The target is the copper chaperone CopZ from Flavobacteriaceae.

Target sequence: MNTTVEIQNLKCSGCENTIVRRLNTLEGIRNILVNMEDSTLSFEYDTLLNLEELKRNLRKIGYPITGDANNLTTKTKSYIACAVGSMAK

Starting binder sequence: PPPPDEAAIERQIARLVRRIIAFRRLELRRDRKARRFQIEAFEELRRVVSDIADDPDLREQMDELERLIRA

Here is the predicted structure of the unmutated complex.
């Protein structure tokens, strides 16, 4: 299964590093591609459970899919994730 | 009751994060004053973040950032 979703809070290449590193740990998720120009995330998934877990992980690291809640907490997570991604080389 | 000024808090967080990132160059890591500024910015960031939410994911992210700063 292939899909592309729009995500919130993308700001820098550090954000991309954090997202790719986190999502590559998930079972049934492959070929992760972040498009900074379009603020989109593309990937392959095997099951609906894999997709739901990906969505949950995006919320946990501060990059909720467009339409999901985006409050001060999730925005804060994205700033910290950007710093982590920038420093992890 | 009036809501907190979330925009101001977000700007403070963005400012602190930019300062922390600026230390990533190798030569800045050997600069004792620059390293002190990075640690001070991180400690202030931790205080601000702790006031936003008691969130285990935020705590984990802050701990990871601390490890990277101290590496």
């Amino acid at each position: 299964m292939n899909t592309t979703v729009e995500i919130q809070n993308l700001k820098c290449s550090g954000c991309e590093n954090t997202i790719v590193r986190r999502l590559n740990t998930l079972e049934g998720i492959r070929n992760i591609l972040v498009n900074m120009e379009d603020s989109t995330l593309s990937f392959e998934y095997d099951t609906l459970l894999n997709l739901e877990e990906l969505k949950r992980n995006l919320r946990k690291i501060g990059y909720p899919i467009t339409g999901d809640a985006n409050n001060l907490t999730t925005k804060t997570k994205s700033y910290i994730a950007c710093a982590v991604g920038s420093m992890a080389k | 009751p009036p809501p907190p000024d979330e925009a101001a808090i977000e700007r403070q967080i963005a400012r602190l994060v930019r300062r922390i990132i600026a230390f990533r160059r190798l030569e800045l890591r050997r600069d004792r004053k620059a390293r002190r500024f990075q640690i001070e910015a991180f400690e202030e960031l931790r205080r601000v973040v702790s006031d936003i939410a008691d969130d285990p994911d935020l705590r984990e992210q802050m701990d990871e950032l601390e490890r990277l700063i101290r590496a």

Nothing here is measured in a lab: the structures and the outcomes are all computed predictions.

## Round 1

Would the binder bind better or worse after M62P, in its third helix?

Prediction: Neither, it should be similar. Methionine rests against the target's I80, which proline only grazes. Elsewhere, binder D57 gains a salt bridge to target K60, and binder L58 reaches target T73. Proline can disrupt helices, yet seems tolerated here. The starting design remains the template, the best design so far, on which each swap is made.

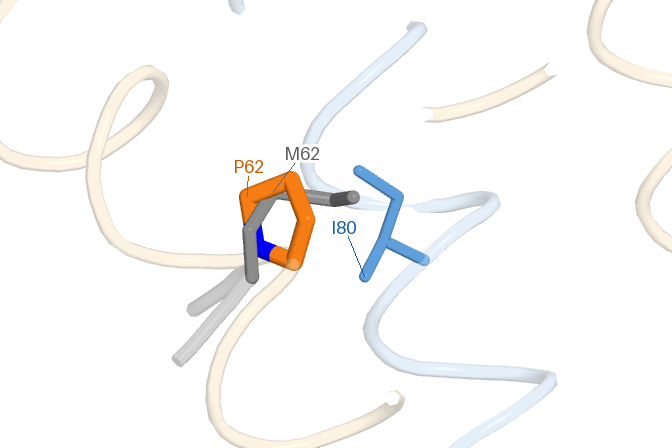
M62P beside target I80, with the old side chain gray, the new one orange and target residues blue. The close-ups each come from a single predicted structure, whose polar contacts are dashed; a bond that most other predictions lack is treated as absent in the text.

## Round 2

Would E10K, in the first helix, be preferred over the template?

Prediction: No; neither binds better. Glutamate touches the target's K75 and Y79, hydrogen bonding to the latter. Lysine leaves Y79 for L72 and brings its positive charge close to K75. New contacts, including a hydrogen bond from binder R24 to the backbone of target S86, may compensate.

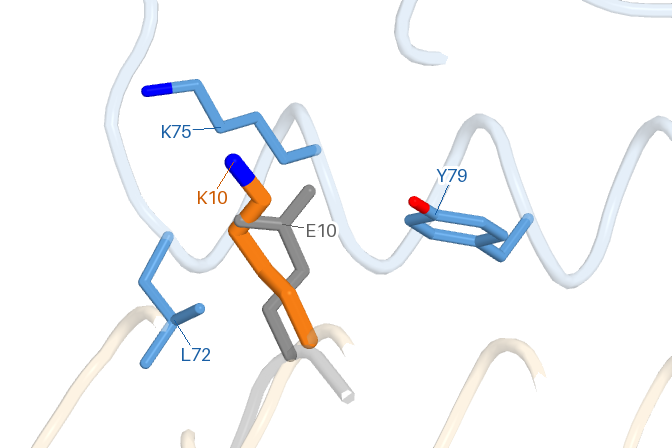
E10K with target L72, K75 and Y79.

## Round 3

Would I13T, also in the first helix, outcompete the template?

Prediction: Plausibly not; they look evenly matched. Isoleucine spans the target's T76 and Y79, while the smaller, more polar threonine keeps only Y79. Binder V17 picks up target A83, perhaps offsetting the loss.

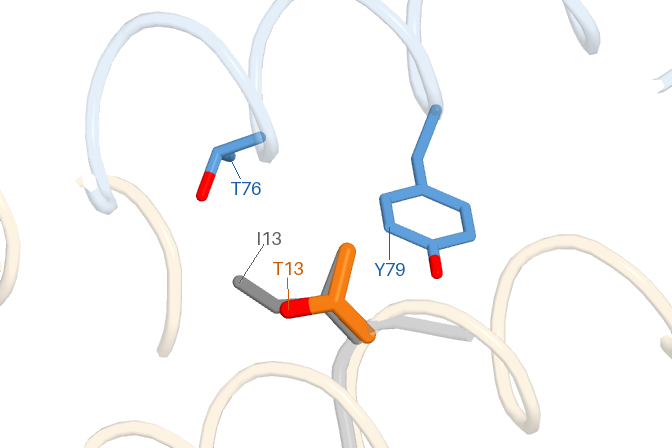
I13T with target T76 and Y79.

## Round 4

Is L68K, late in the third helix, a gain, a loss or neutral for binding?

Prediction: Neutral. Leucine covers the target's V84, M87 and A88. Lysine gives up A88 but holds the others, probably through its hydrocarbon stem. Binder L65 gains target I80, while binder I69 loses target M87.

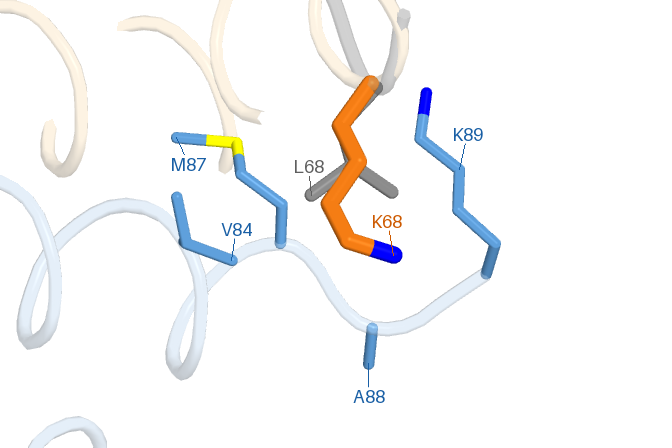
L68K with target V84, M87, A88 and K89.

## Round 5

Would binding strengthen or weaken after V49Q, in the second helix?

Prediction: Neither, it should hold level. Valine lies against the target's I80, whereas the polar glutamine finds no lasting partner. Other binder side chains also cover I80, which may make this contact dispensable.

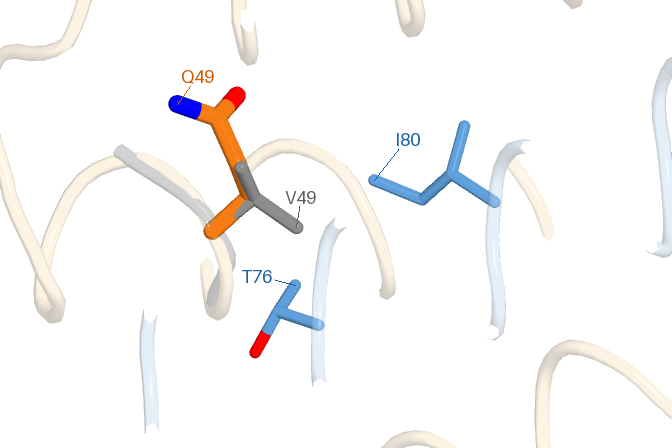
V49Q with target T76 and I80.

## Round 6

Would E6D, near the start of the first helix, be favored over the template?

Prediction: No; neither has the advantage. Aspartate keeps the negative charge and, although shorter, touches the target's L72 as glutamate does.

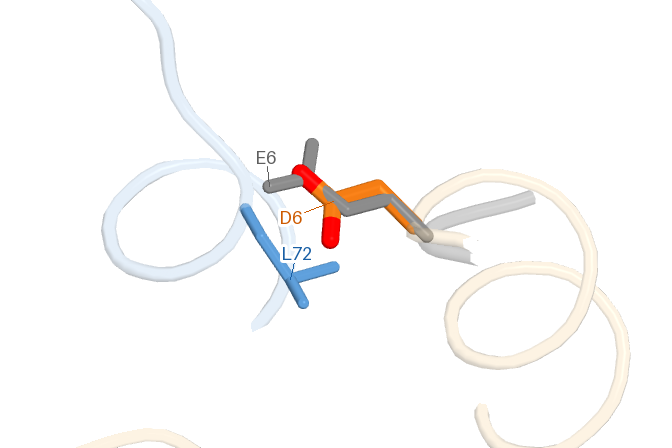
E6D beside target L72.

## Round 7

Would E10Q beat the template in a contest for the target?

Prediction: Probably not; they look level. Like lysine, the uncharged glutamine touches the target's L72 and K75 and drops the hydrogen bond to Y79. Both swaps at this first-helix position suggest that neither that bond nor the negative charge is essential.

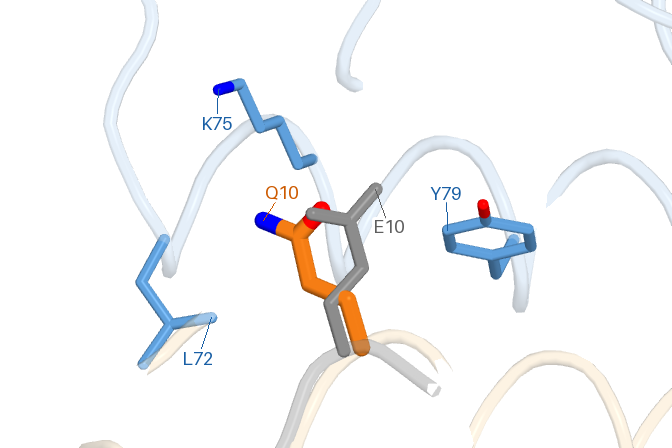
E10Q with target L72, K75 and Y79.

## Round 8

Does E6V count as a gain, a loss or neutral?

Prediction: Neutral. Valine preserves glutamate's contact with the target's L72. A nonpolar side chain might seem a better partner for leucine, but brings no apparent benefit at this end of the helix.

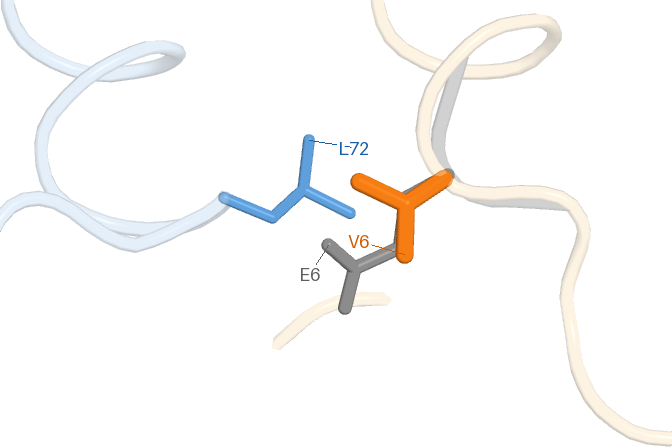
E6V beside target L72.

## Round 9

Would the binder bind better or worse after L65R, in the third helix?

Prediction: Far worse, apparently. Leucine sits against the target's A83 and V84. Arginine keeps V84 but trades A83 for M87. Binder I21 also loses target S86, and binder L68 loses target A88. The likely problem is a long, charged side chain in a nonpolar patch, where it is costly to bury and displaces its neighbours. The swap is discarded.

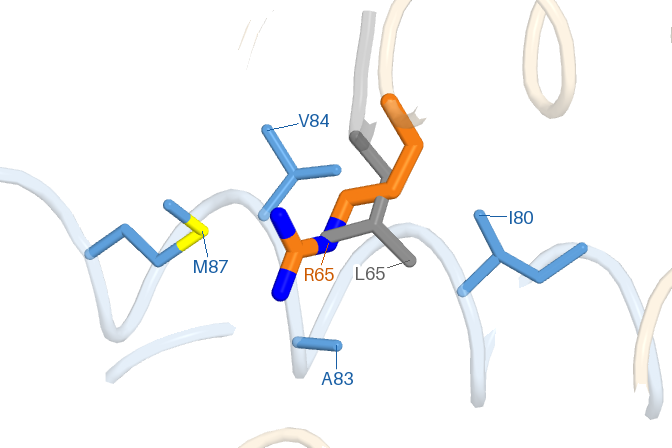
L65R with target I80, A83, V84 and M87.

## Round 10

Would V17A, in the first helix, be preferred over the template?

Prediction: No; neither binds better. Alanine still reaches the target's Y79, so valine's extra bulk seems unnecessary. Elsewhere, binder Q61 gains a hydrogen bond to the backbone of target I61.

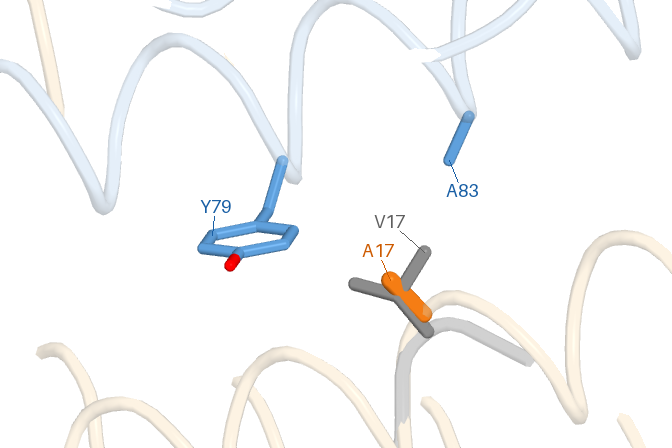
V17A with target Y79 and A83.

## Round 11

Would R24S, further along the first helix, outcompete the template?

Prediction: Yes, plausibly it would. Arginine only brushes the target's S86, whereas serine settles against M87. Binder L58 loses target T76. Removing a large, charged side chain may let this part of the helix fit more comfortably against the nonpolar methionine. The R24S design becomes the template.

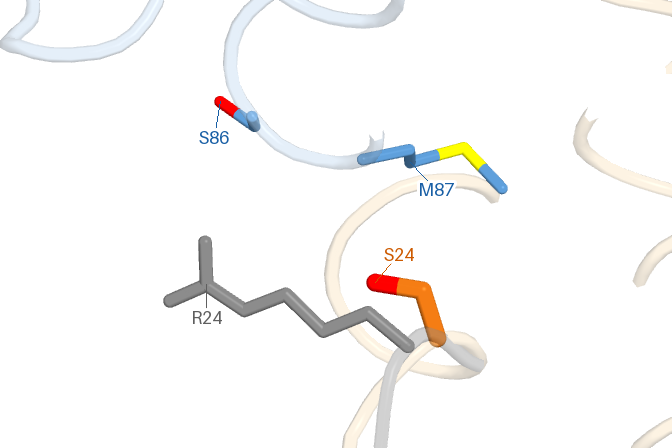
R24S with target S86 and M87.

## Round 12

Is I69V, near the end of the third helix, a gain, a loss or neutral?

Prediction: Neutral. Valine is a slightly smaller branched, nonpolar residue, and it maintains isoleucine's contact with the target's M87.

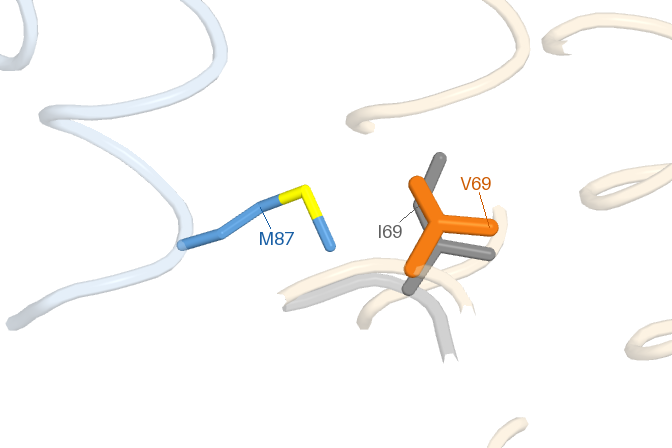
I69V beside target M87.

## Round 13

Would binding improve or decline after D55E, in the loop before the third helix?

Prediction: Neither, it should be much the same. Both acids form a salt bridge with the target's K77, so the pairing appears to accommodate either length.

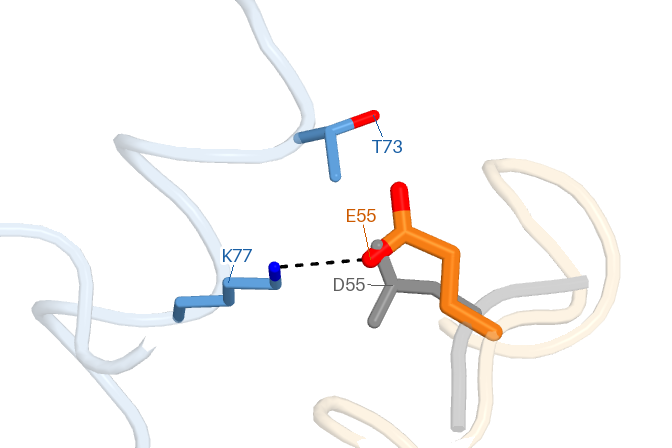
D55E with target T73 and K77.

## Round 14

Would E6W be preferred over the template for engaging the target?

Prediction: No, the template binds better and is kept. Tryptophan touches the target's L72, as glutamate does, but binder V49 loses target I80. Since aspartate and valine were tolerated in the earlier template, the bulky ring may shift how the binder sits. The contacts alone do not settle the cause.

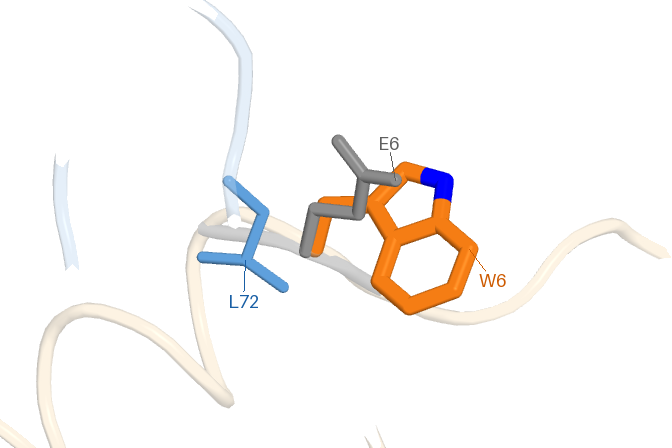
E6W beside target L72.

## Round 15

Would L68E win the target from the template?

Prediction: Plausibly not; they look evenly matched. Glutamate retains leucine's contacts with the target's M87 and A88 but loses V84. This third-helix position accepts either charge, perhaps because a charged tip can reach water here.

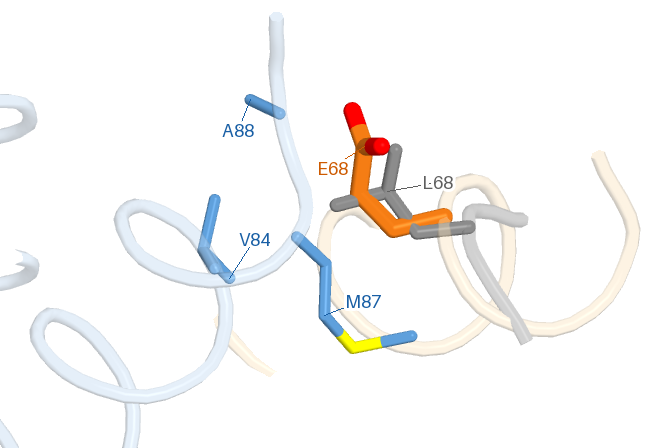
L68E with target V84, M87 and A88.

## Round 16

Does L65F rate as a gain, a loss or neutral?

Prediction: Neutral. In this template leucine touches the target's I80, A83 and V84, and phenylalanine adds M87. Binder L58 regains target T76, but binder V17, I21 and S24 lose target Y79, S86 and M87, respectively. Unlike arginine, the ring suits the nonpolar patch, though its size may push the first helix away.

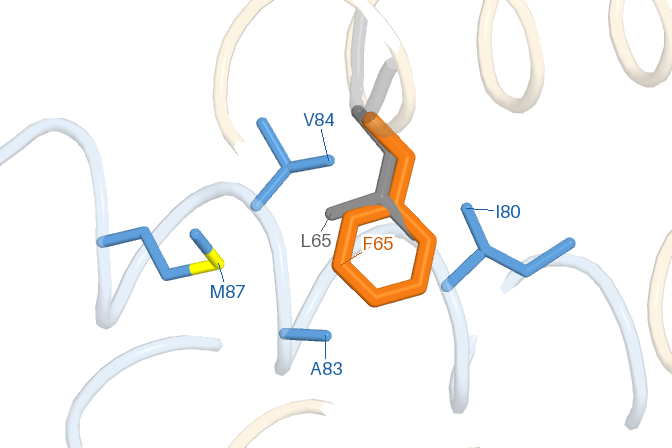
L65F with target I80, A83, V84 and M87.

## Round 17

Would the binder bind better or worse after F23L, in the first helix?

Prediction: Neither, it should be similar. Both side chains are nonpolar and neither makes persistent contact with the target, so the interface has little reason to change.

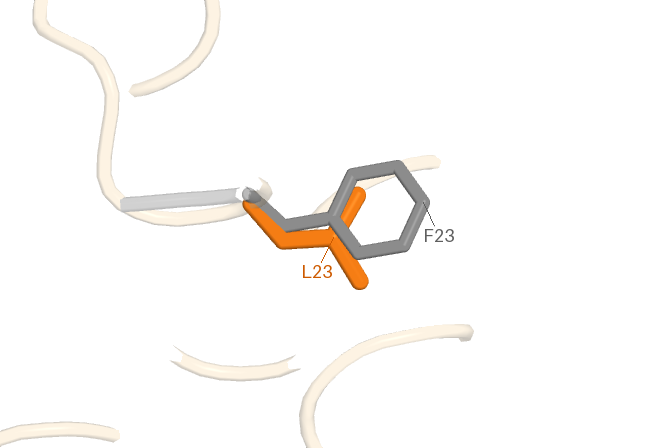
F23L, with no target residue close enough to draw.

## Round 18

Would Q61M, in the third helix, be favored over the template?

Prediction: Yes, it binds better. Glutamine touches the target's K77 and I80 and hydrogen bonds to the K77 backbone. Methionine gives up that bond, keeps both neighbours and extends to the target's I61 and A81. Binder L45 replaces V49 against target I80, and binder L58 regains target T76. A flexible, nonpolar side chain probably fills this greasy recess better than an amide. The template now carries R24S/Q61M.

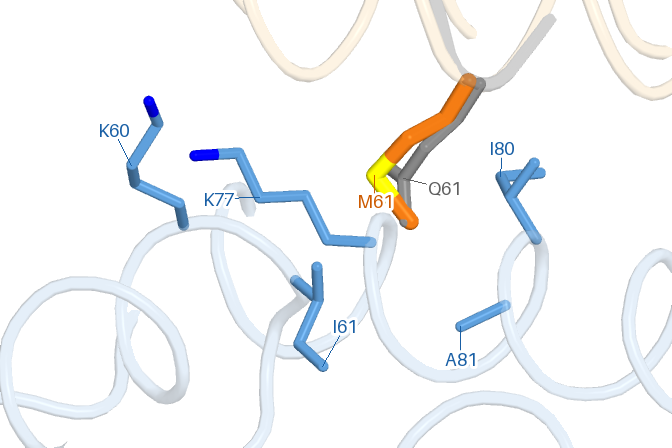
Q61M with target K60, I61, K77, I80 and A81.

## Round 19

Would A53S, in the loop after the second helix, outcompete the template?

Prediction: Plausibly not; the two look alike. Alanine and serine both just skim the target's T73, so the added hydroxyl appears to offer little. Binder I52 loses target T76 without evident cost, and the template is unchanged.

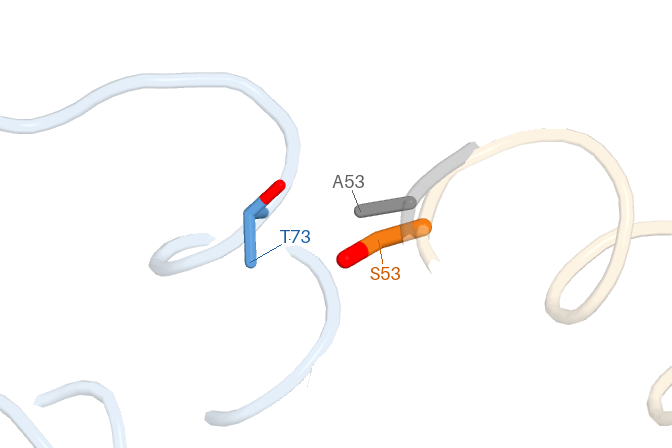
A53S beside target T73.

## What the target favors

The best design overall is R24S/Q61M, with a confidently modelled interface and better predicted binding than the start.

Final binder sequence: PPPPDEAAIERQIARLVRRIIAFSRLELRRDRKARRFQIEAFEELRRVVSDIADDPDLREMMDELERLIRA

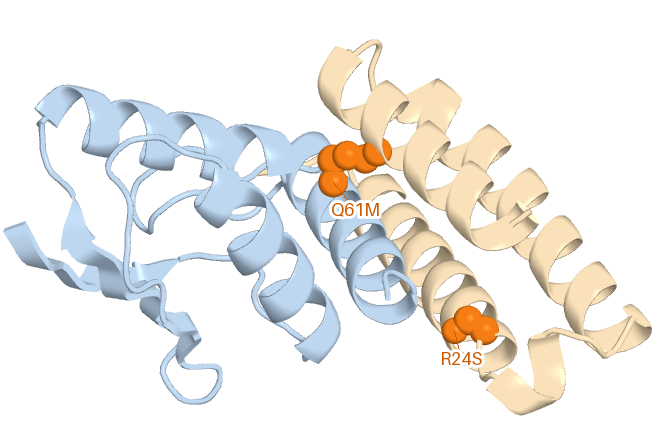
The final complex, with the target pale blue, the binder pale orange and the side chains changed from the start as orange spheres.

The predictions favor nonpolar coverage of the target's helical face from L72 to A88. The binder's third helix supplies much of it, with methionine at 61 reaching target I61, I80 and A81, and leucine or phenylalanine at 65 covering I80, A83 and V84. In the first helix, binder E10, I13, A14 and V17 line target Y79, and a small serine is preferred to arginine at 24, beside target M87. Binder D55 and D57 pair with target K77, and D57 also with K60. Either acid serves at 55, though removing these charges is untested.

Binder positions 10, 13, 17, 49, 62, 68 and 69 tolerate the individual swaps tried, with no predicted gain. The predictions argue against tryptophan at 6, where smaller residues suffice, and most strongly against arginine at 65, where the target appears to need a nonpolar partner.